Substitutions in a nanobody against a bacterial MerR-type protein

The target is a bacterial HTH merR-type domain-containing protein: MKIGEITNKTNLPASTLRYYEKKGLLKVDRDKNGRRYYKESDIEWIKFIRRLKETGMLIKDIQHYSELRYVGSITMPERLQILQLHRNYVLEQQLKWTEYLQNLDDKIEFYQQSIKNMTKHNL

The starting binder is a nanobody, numbered sequentially along its chain: QVQLQESGGGLVQAGGSLRLSCAASGRTSSIILMGWFRQAPGKEREFVATIFLLSGFPYYTDSVKGRFTISRDNAKNTVYLQMNSLKPDDTAVYYCAATSNPSFLIYYEDNWSYWGQGTQVTVSS

Modelled complex:
């Protein structure tokens, strides 16, 4: 499929897909006219690259994961280890944001109480 | 920004135990991983163990699994390496390392941002 169809199916701009190719995350074949040609399997792969990036995986790590994926099924154990490490990184971020939310809630409570005290003492 | 200080190294007989400590100071709030590498004479520095500071999930190189335990005390900004059933092959300088930008390539020293000066562990037969 051409770049216009794959952008529609993945809901990603053409510039993002060209960036993925430039960074070696996605291997893109060319047709006989030199135009980019994408496979049906590239749809789910592109969506997965996006999820890895949005969850904070470093570009160099996504590049390495992509290299392993293109080698084939023999690398599945290595790819699983990568995703297990990434899962623990995501959990670490989740725990940090839970702490940030608690700190924000404490500050909100402080202001709510201060406002009540101002109303009570302005008599 | 971050300084790491190791302690607890020394001389021990084979089968014995040591506990290494690494205290972090400075701007430690951004650190996500802390861990240990070691370097034997004439060899490259190799990964030993690491721990995610908030969740406490540890990872070990195969040669130390079941013998070494990494732990952390976040109140003290300190990680520990409990080394049991020590072998002469465990003889090395042990380095503490830390990073704010963890890579899944945790076994490579170039992916770690901060390093201690090292502590010598010597295991005699």
């Amino acid at each position: 499929m051409k770049i216009g169809e794959i952008t529609n199916k993945t809901n990603l701009p053409a510039s993002t897909l060209r960036y993925y190719e430039k960074k070696g995350l996605l291997k893109v074949d060319r047709d006989k006219n030199g135009r980019r040609y994408y496979k049906e399997s590239d749809i789910e792969w592109i969506k997965f690259i996006r999820r890895l990036k949005e969850t904070g995986m470093l570009i160099k790590d996504i590049q390495h994961y992509s290299e392993l994926r293109y080698v084939g099924s023999i690398t599945m154990p290595e790819r699983l280890q990568i995703l297990q490490l990434h899962r623990n990184y995501v959990l670490e971020q989740q725990l940090k944001w839970t702490e940030y939310l608690q700190n924000l809630d404490d500050k909100i409570e402080f202001y709510q109480q201060s406002i009540k005290n101002m109303t009570k003492h302005n008599l | 920004q971050v300084q790491l200080q190791e302690s607890g190294g020394g001389l021990v007989q084979a089968g014995g135990s040591l506990r290494l400590s690494c205290a972090a100071s400075g701007r430690t709030s951004s650190i996500i991983l802390m861990g240990w590498f070691r370097q034997a004479p004439g060899k490259e520095r190799e990964f030993v163990a690491t721990i995610f500071l908030l969740s406490g999930f540890p990872y070990y190189t195969d040669s130390v699994k079941g013998r070494f335990t990494i732990s952390r005390d976040n109140a003290k900004n300190t990680v520990y390496l409990q080394m049991n059933s020590l072998k002469p092959d465990d003889t090395a300088v042990y380095y503490c390392a830390a990073t704010s930008n963890p890579s899944f390539l945790i076994y490579y020293e170039d992916n770690w941002s901060y390093w201690g000066q090292g502590t010598q562990v010597t295991v005699s037969s």

All structures and binding outcomes here come from computed models of the complex, not from measurements.

With S103->N and F104->Y, does the starting binder become less sticky toward the target? Yes, it is predicted to be less sticky. Binder S103 hydrogen-bonds to target D61, while F104 lies against target D61, H64, I82 and L85. The variant cannot be placed reliably, so its contacts offer no explanation. The starting design remains the reference, the best design so far, on which each step is built.

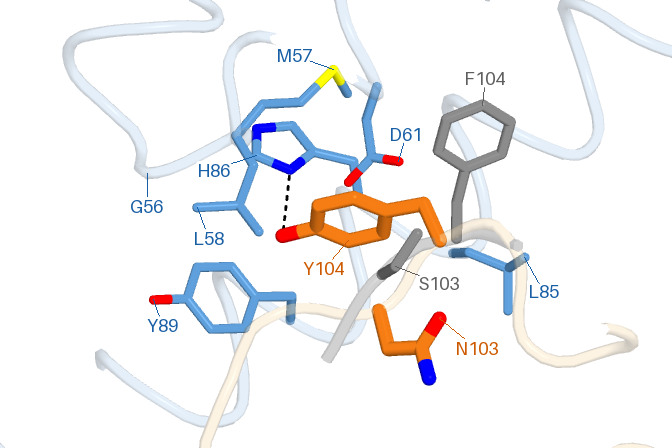
Binder S103->N and F104->Y near target D61, L85 and H86, with old side chains gray, new ones orange and target residues blue. The close-ups each come from a single predicted structure, whose polar contacts are dashed; the text goes by what most predictions agree on, which may be fewer bonds.

Is L54->I with F104->V predicted to improve on the reference? No, the two are roughly equal. Binder I54 keeps leucine's contacts with target E92, L95 and K96. The smaller V104 trades target H64 for H86, while binder L105 picks up H64 and binder Y107 reaches target Q81. Neighbors may thus compensate for the missing ring. Neither substitution is kept.

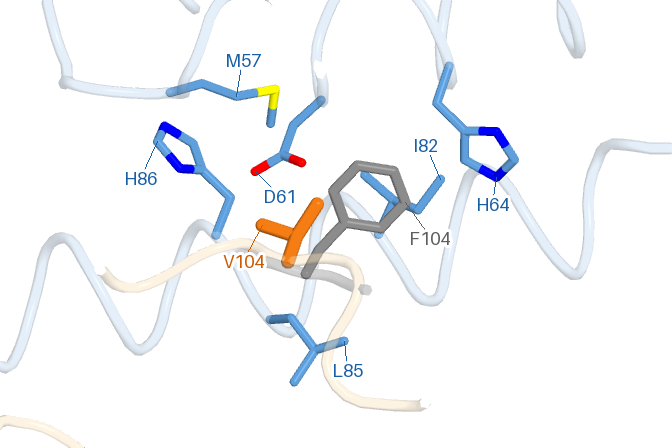
Binder F104->V among target D61, H64, I82, L85 and H86.

Would F52->Q with I106->A hurt the binder's grip? Yes, predicted binding weakens greatly. Binder F52 rests on target N88, Y89 and E92, whereas I106 only grazes target L85. The variant has no dependable modeled position. Losing the broad aromatic surface seems the likelier cause, though the pair does not isolate it.

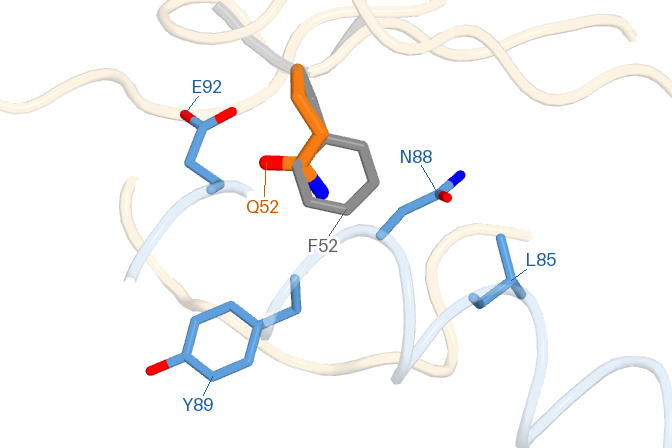
Binder F52->Q beside target N88, Y89 and E92.

Do L53->R and F104->V leave binding intact? Yes, and they are predicted to improve it. Binder R53 keeps the backbone hydrogen bond to target E92. V104 retains target D61, I82 and L85, and binder L105 again takes over target H64. Since valine also appeared in the neutral pair, arginine may make the difference, but no new contact of its own explains this. Both substitutions enter the reference.

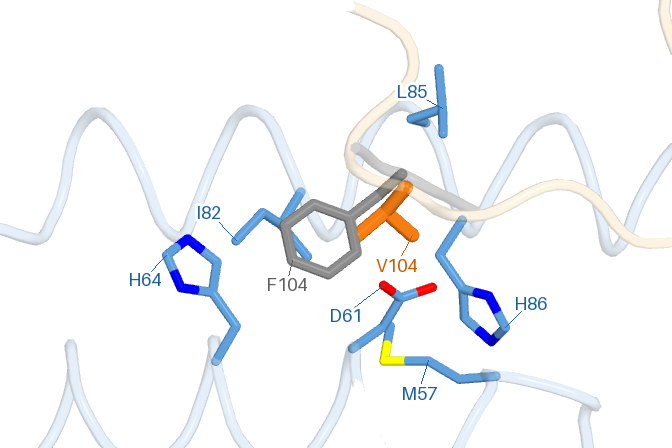
Binder F104->V with target D61, H64, I82 and L85.

If we introduce I32->Q and S55->T, does binding go down? Yes, predicted binding drops. Binder position 32 exchanges packing on target Y89 for a hydrogen bond to target Q93. T55 keeps serine's bonds to target E92 and adds packing on L91, E92 and L95 there, while binder N101 meets target L58. The added contacts do not explain the drop, and the reference stands.

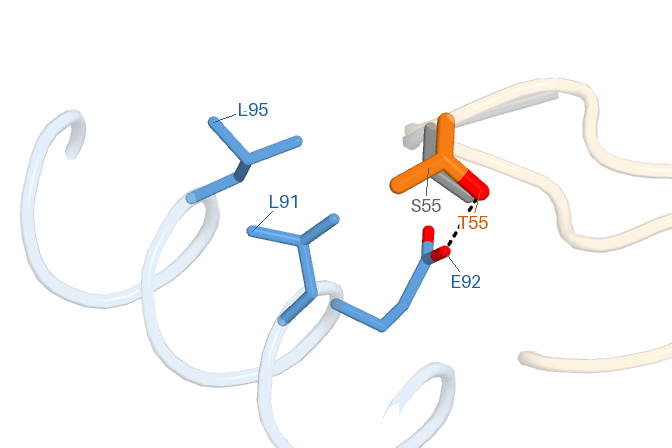
Binder S55->T next to target L91, E92 and L95.

With F52->I and S55->R, does the binder become less sticky? Yes, far less sticky in the prediction. The pair removes the ring lying on target N88, Y89 and E92, along with the small hydroxyl bonded to E92. No trustworthy arrangement emerges. Arginine could complement glutamate's charge in principle, but it does not rescue this pair.

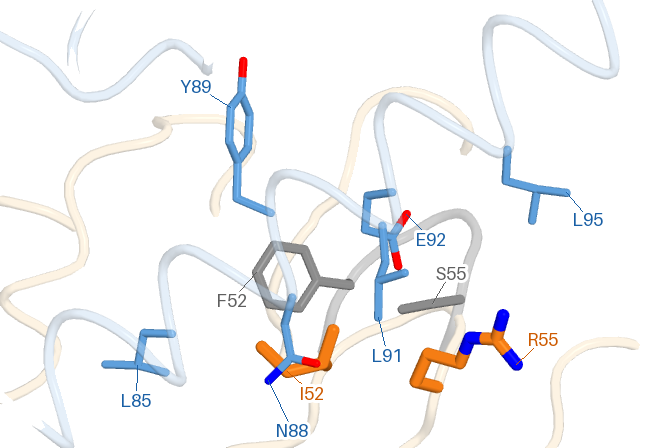
Binder F52->I and S55->R near target N88, Y89, E92 and L95.

Is S55->A with S103->N expected to be an improvement on the reference? No, it is a large setback. The two binder serines hydrogen-bond to target E92 and D61, respectively. Alanine has no hydroxyl, and asparagine holds its polar group farther out. Both acidic contacts may suffer, although the variant's placement is too uncertain to tell.

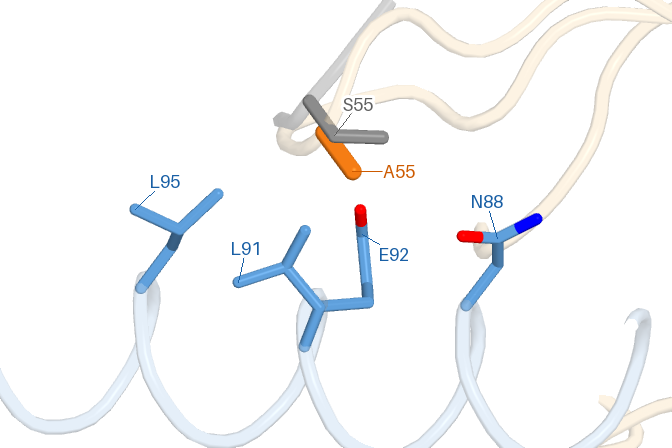
Binder S55->A beside target N88, L91, E92 and L95.

Would F52->N with Y59->I hurt the grip on the target? Yes, modeled binding becomes much weaker. Besides the F52 ring, the binder gives up Y59, which leans on target L85 and hydrogen-bonds to target N88. The new contacts cannot be read reliably, but two smaller side chains plausibly leave this helix poorly covered.

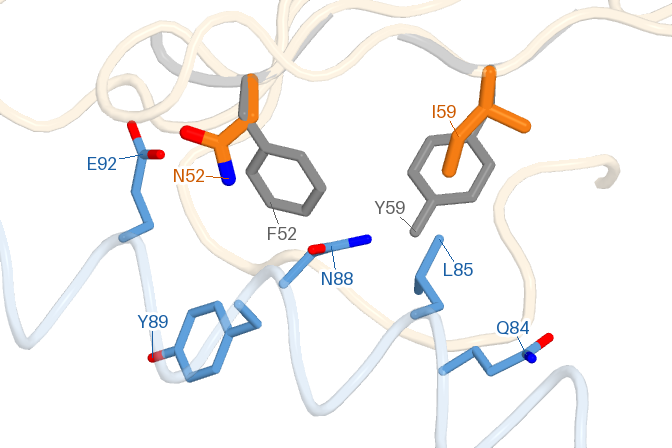
Binder F52->N and Y59->I, laid onto the earlier design's pose, near target L85, N88 and Y89.

Do S103->D and L105->Q leave binding intact? No, they are predicted to impair it severely. In the reference, binder S103 bonds to target D61 and L105 touches target H64. The variant settles into no clear position. Aspartate could repel D61, and glutamine could be a poor replacement for leucine's nonpolar surface.

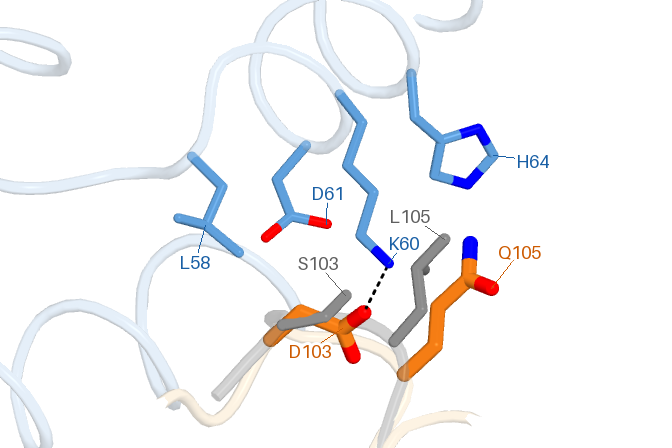
Binder S103->D and L105->Q near target K60, D61 and H64.

So if we introduce L54->I and S103->T, does binding go down? Yes, it is expected to drop. Binder I54 still meets target E92, L95 and K96, and T103 keeps the hydrogen bond to target D61, so the contacts give no reason. Both new side chains branch close to the backbone, which might strain the loops.

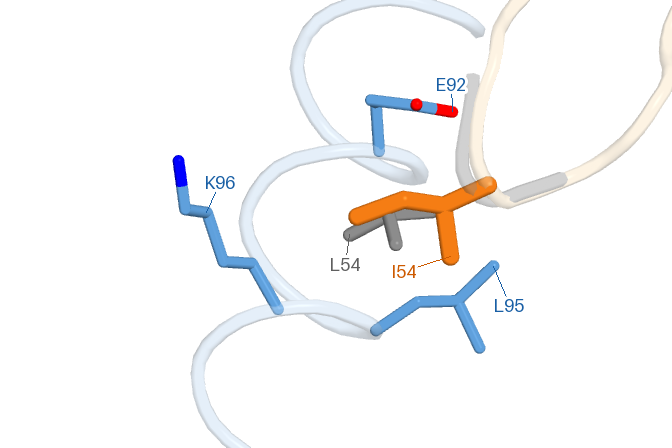
Binder L54->I with target E92, L95 and K96.

With S103->F and N111->L, does the binder lose stickiness? Yes, it is predicted to lose a great deal. Binder S103 and N111 hydrogen-bond to target D61 and K60, respectively, and neither new side chain can do so. The modeled complex is unreliable, but these charged target residues probably prefer polar partners.

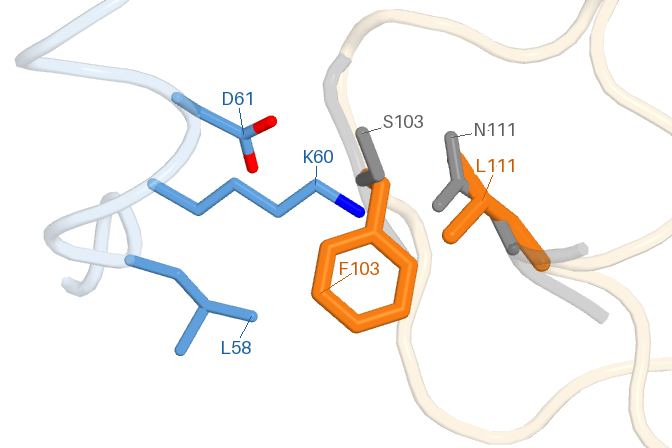
Binder S103->F and N111->L near target L58, K60 and D61.

Is F52->N with F57->S predicted to do better than the reference? No, it falls far behind. Both binder rings contact target N88, and F52 also covers target Y89 and E92. With small polar residues in their place, no convincing complex forms in the model. The recurring losses with a nonaromatic residue at 52 suggest that this ring matters.

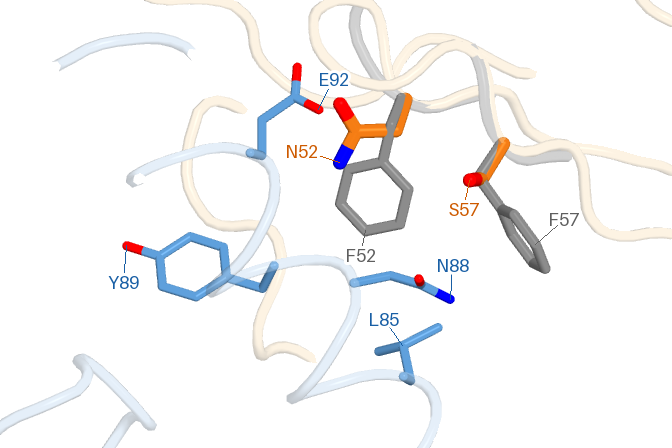
Binder F52->N and F57->S, laid onto the earlier design's pose, beside target N88, Y89 and E92.

Would R53->K with L54->Y hurt the binder's grip? Yes, it is expected to weaken. Both positions keep their backbone bonds to target E92, but binder Y54 trades target L95 for E99, and binder I32 loses target Y89. Reduced nonpolar packing may be responsible, though the loss of arginine could also count.

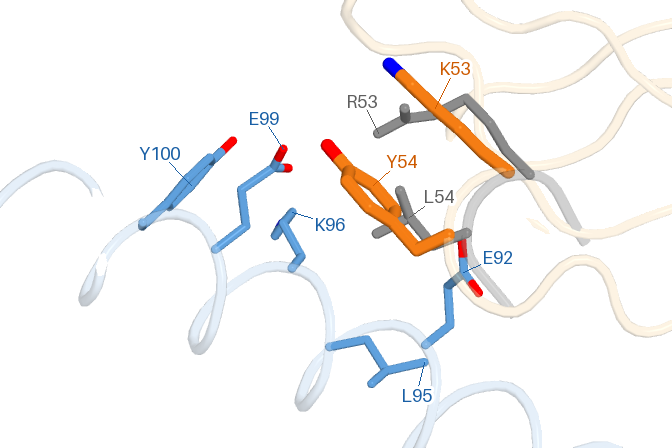
Binder R53->K and L54->Y near target E92, L95, K96 and E99.

Do S55->L and I106->V leave binding intact? No, they impair predicted binding. Binder L55 packs against target L91, E92 and L95 but lacks serine's side-chain bond to E92, while V106 stays on target L85. Binder R53 also loses its bond to E92, and I32 leaves target Y89. New packing by binder L105 and Y108 apparently fails to offset these losses.

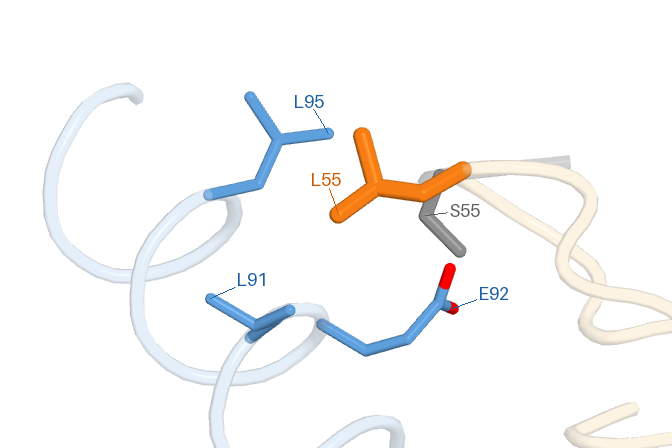
Binder S55->L beside target L91, E92 and L95.

If we make S55->N and Y59->N, does binding go down? Yes, it drops in the prediction. Binder N55 preserves the bonds to target E92, touches target L91 and bonds to the backbone of target N88. The shorter N59, however, loses tyrosine's hydrogen bond to N88 and only brushes target L85, making it the likelier source of the decline.

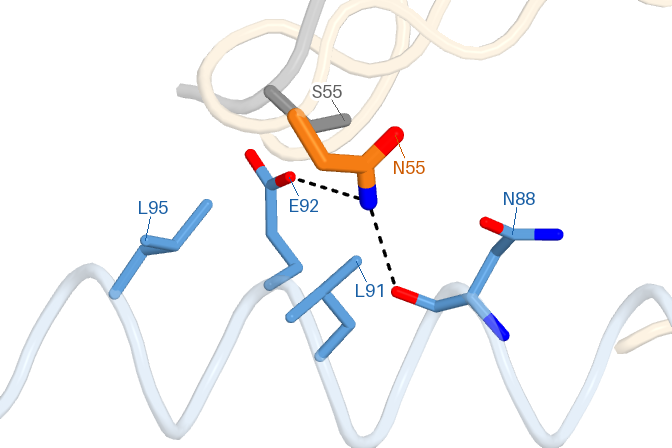
Binder S55->N with target N88, L91, E92 and L95.

With F57->I and P102->F, does the binder become less sticky? No, it is predicted to become stickier. Binder I57 maintains the contact with target N88. Where proline met only target Y89, F102 spans both L85 and Y89. This broader hydrophobic contact plausibly helps, although neither substitution is tested alone. Both join the reference.

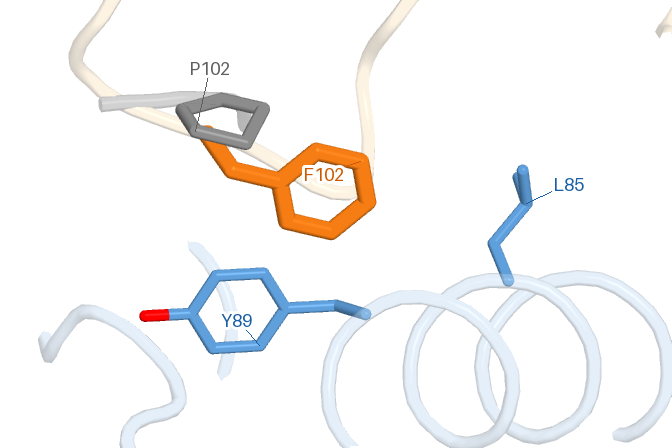
Binder P102->F next to target L85 and Y89.

Is L54->R with N101->Q predicted to be an improvement on the reference? No, it is about equal. Binder R54 retains target E92, L95 and K96 and adds a salt bridge to target E99, perhaps offset by the cost of taking charges out of water. Binder position 101 has no lasting contact before or after. The pair is not carried forward.

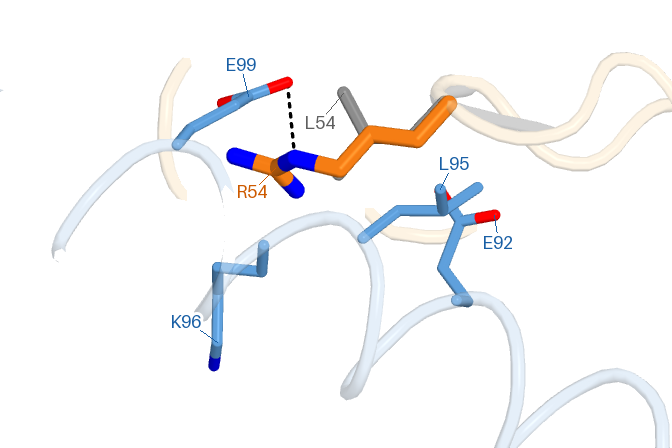
Binder L54->R near target E92, L95, K96 and E99.

Would F52->Y with I106->S hurt the grip? Yes, computed binding weakens. Binder Y52 still covers target N88, Y89 and E92, but S106 gives up isoleucine's packing on target L85. Binder F102 also loses L85 as Y107 gains it, and binder Y59 shifts its hydrogen bond from target N88 to Q81. Either substitution could drive this rearrangement, and neither is kept.

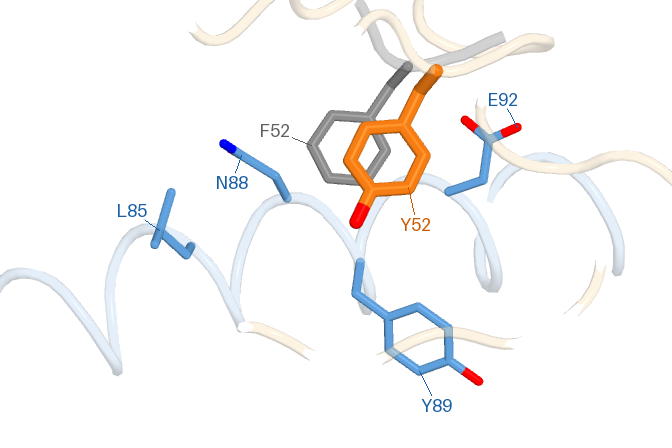
Binder F52->Y beside target L85, N88, Y89 and E92.

The best design overall carries L53->R, F57->I, P102->F and F104->V. Its predicted binding is far better than that of the start, with moderate confidence in the modeled interface.

Its sequence is: QVQLQESGGGLVQAGGSLRLSCAASGRTSSIILMGWFRQAPGKEREFVATIFRLSGIPYYTDSVKGRFTISRDNAKNTVYLQMNSLKPDDTAVYYCAATSNFSVLIYYEDNWSYWGQGTQVTVSS

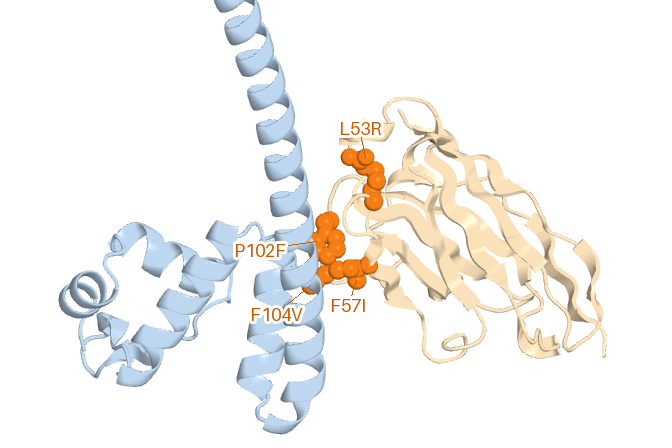
The whole final complex, with the target pale blue, the binder pale orange and side chains that differ from the start as orange spheres.

Against this target, the predictions favor a binder that covers the helix running through target L85, N88, Y89 and E92. In the binder's CDR2 loop, that means phenylalanine at 52, tyrosine at 59 and a small serine at 55, which joins the backbone of positions 53 to 55 in bonding to target E92. Arginine at binder 53 and isoleucine at 57 belong to improving pairs. Position 54 is more permissive, with leucine, isoleucine and arginine all reaching target L95.

In CDR3, the predictions favor hydrophobic side chains, with binder F102, V104 and I106 around target L85 and binder L105 on target H64. Polar S103 and N111 of the binder serve target D61 and K60. Every pair that replaces binder F52, S55, Y59 or S103 fares worse, even with a close chemical relative, so those replacements are best avoided, though paired substitutions leave individual blame uncertain. Extra contacts, including a salt bridge, do not by themselves mean better predicted binding.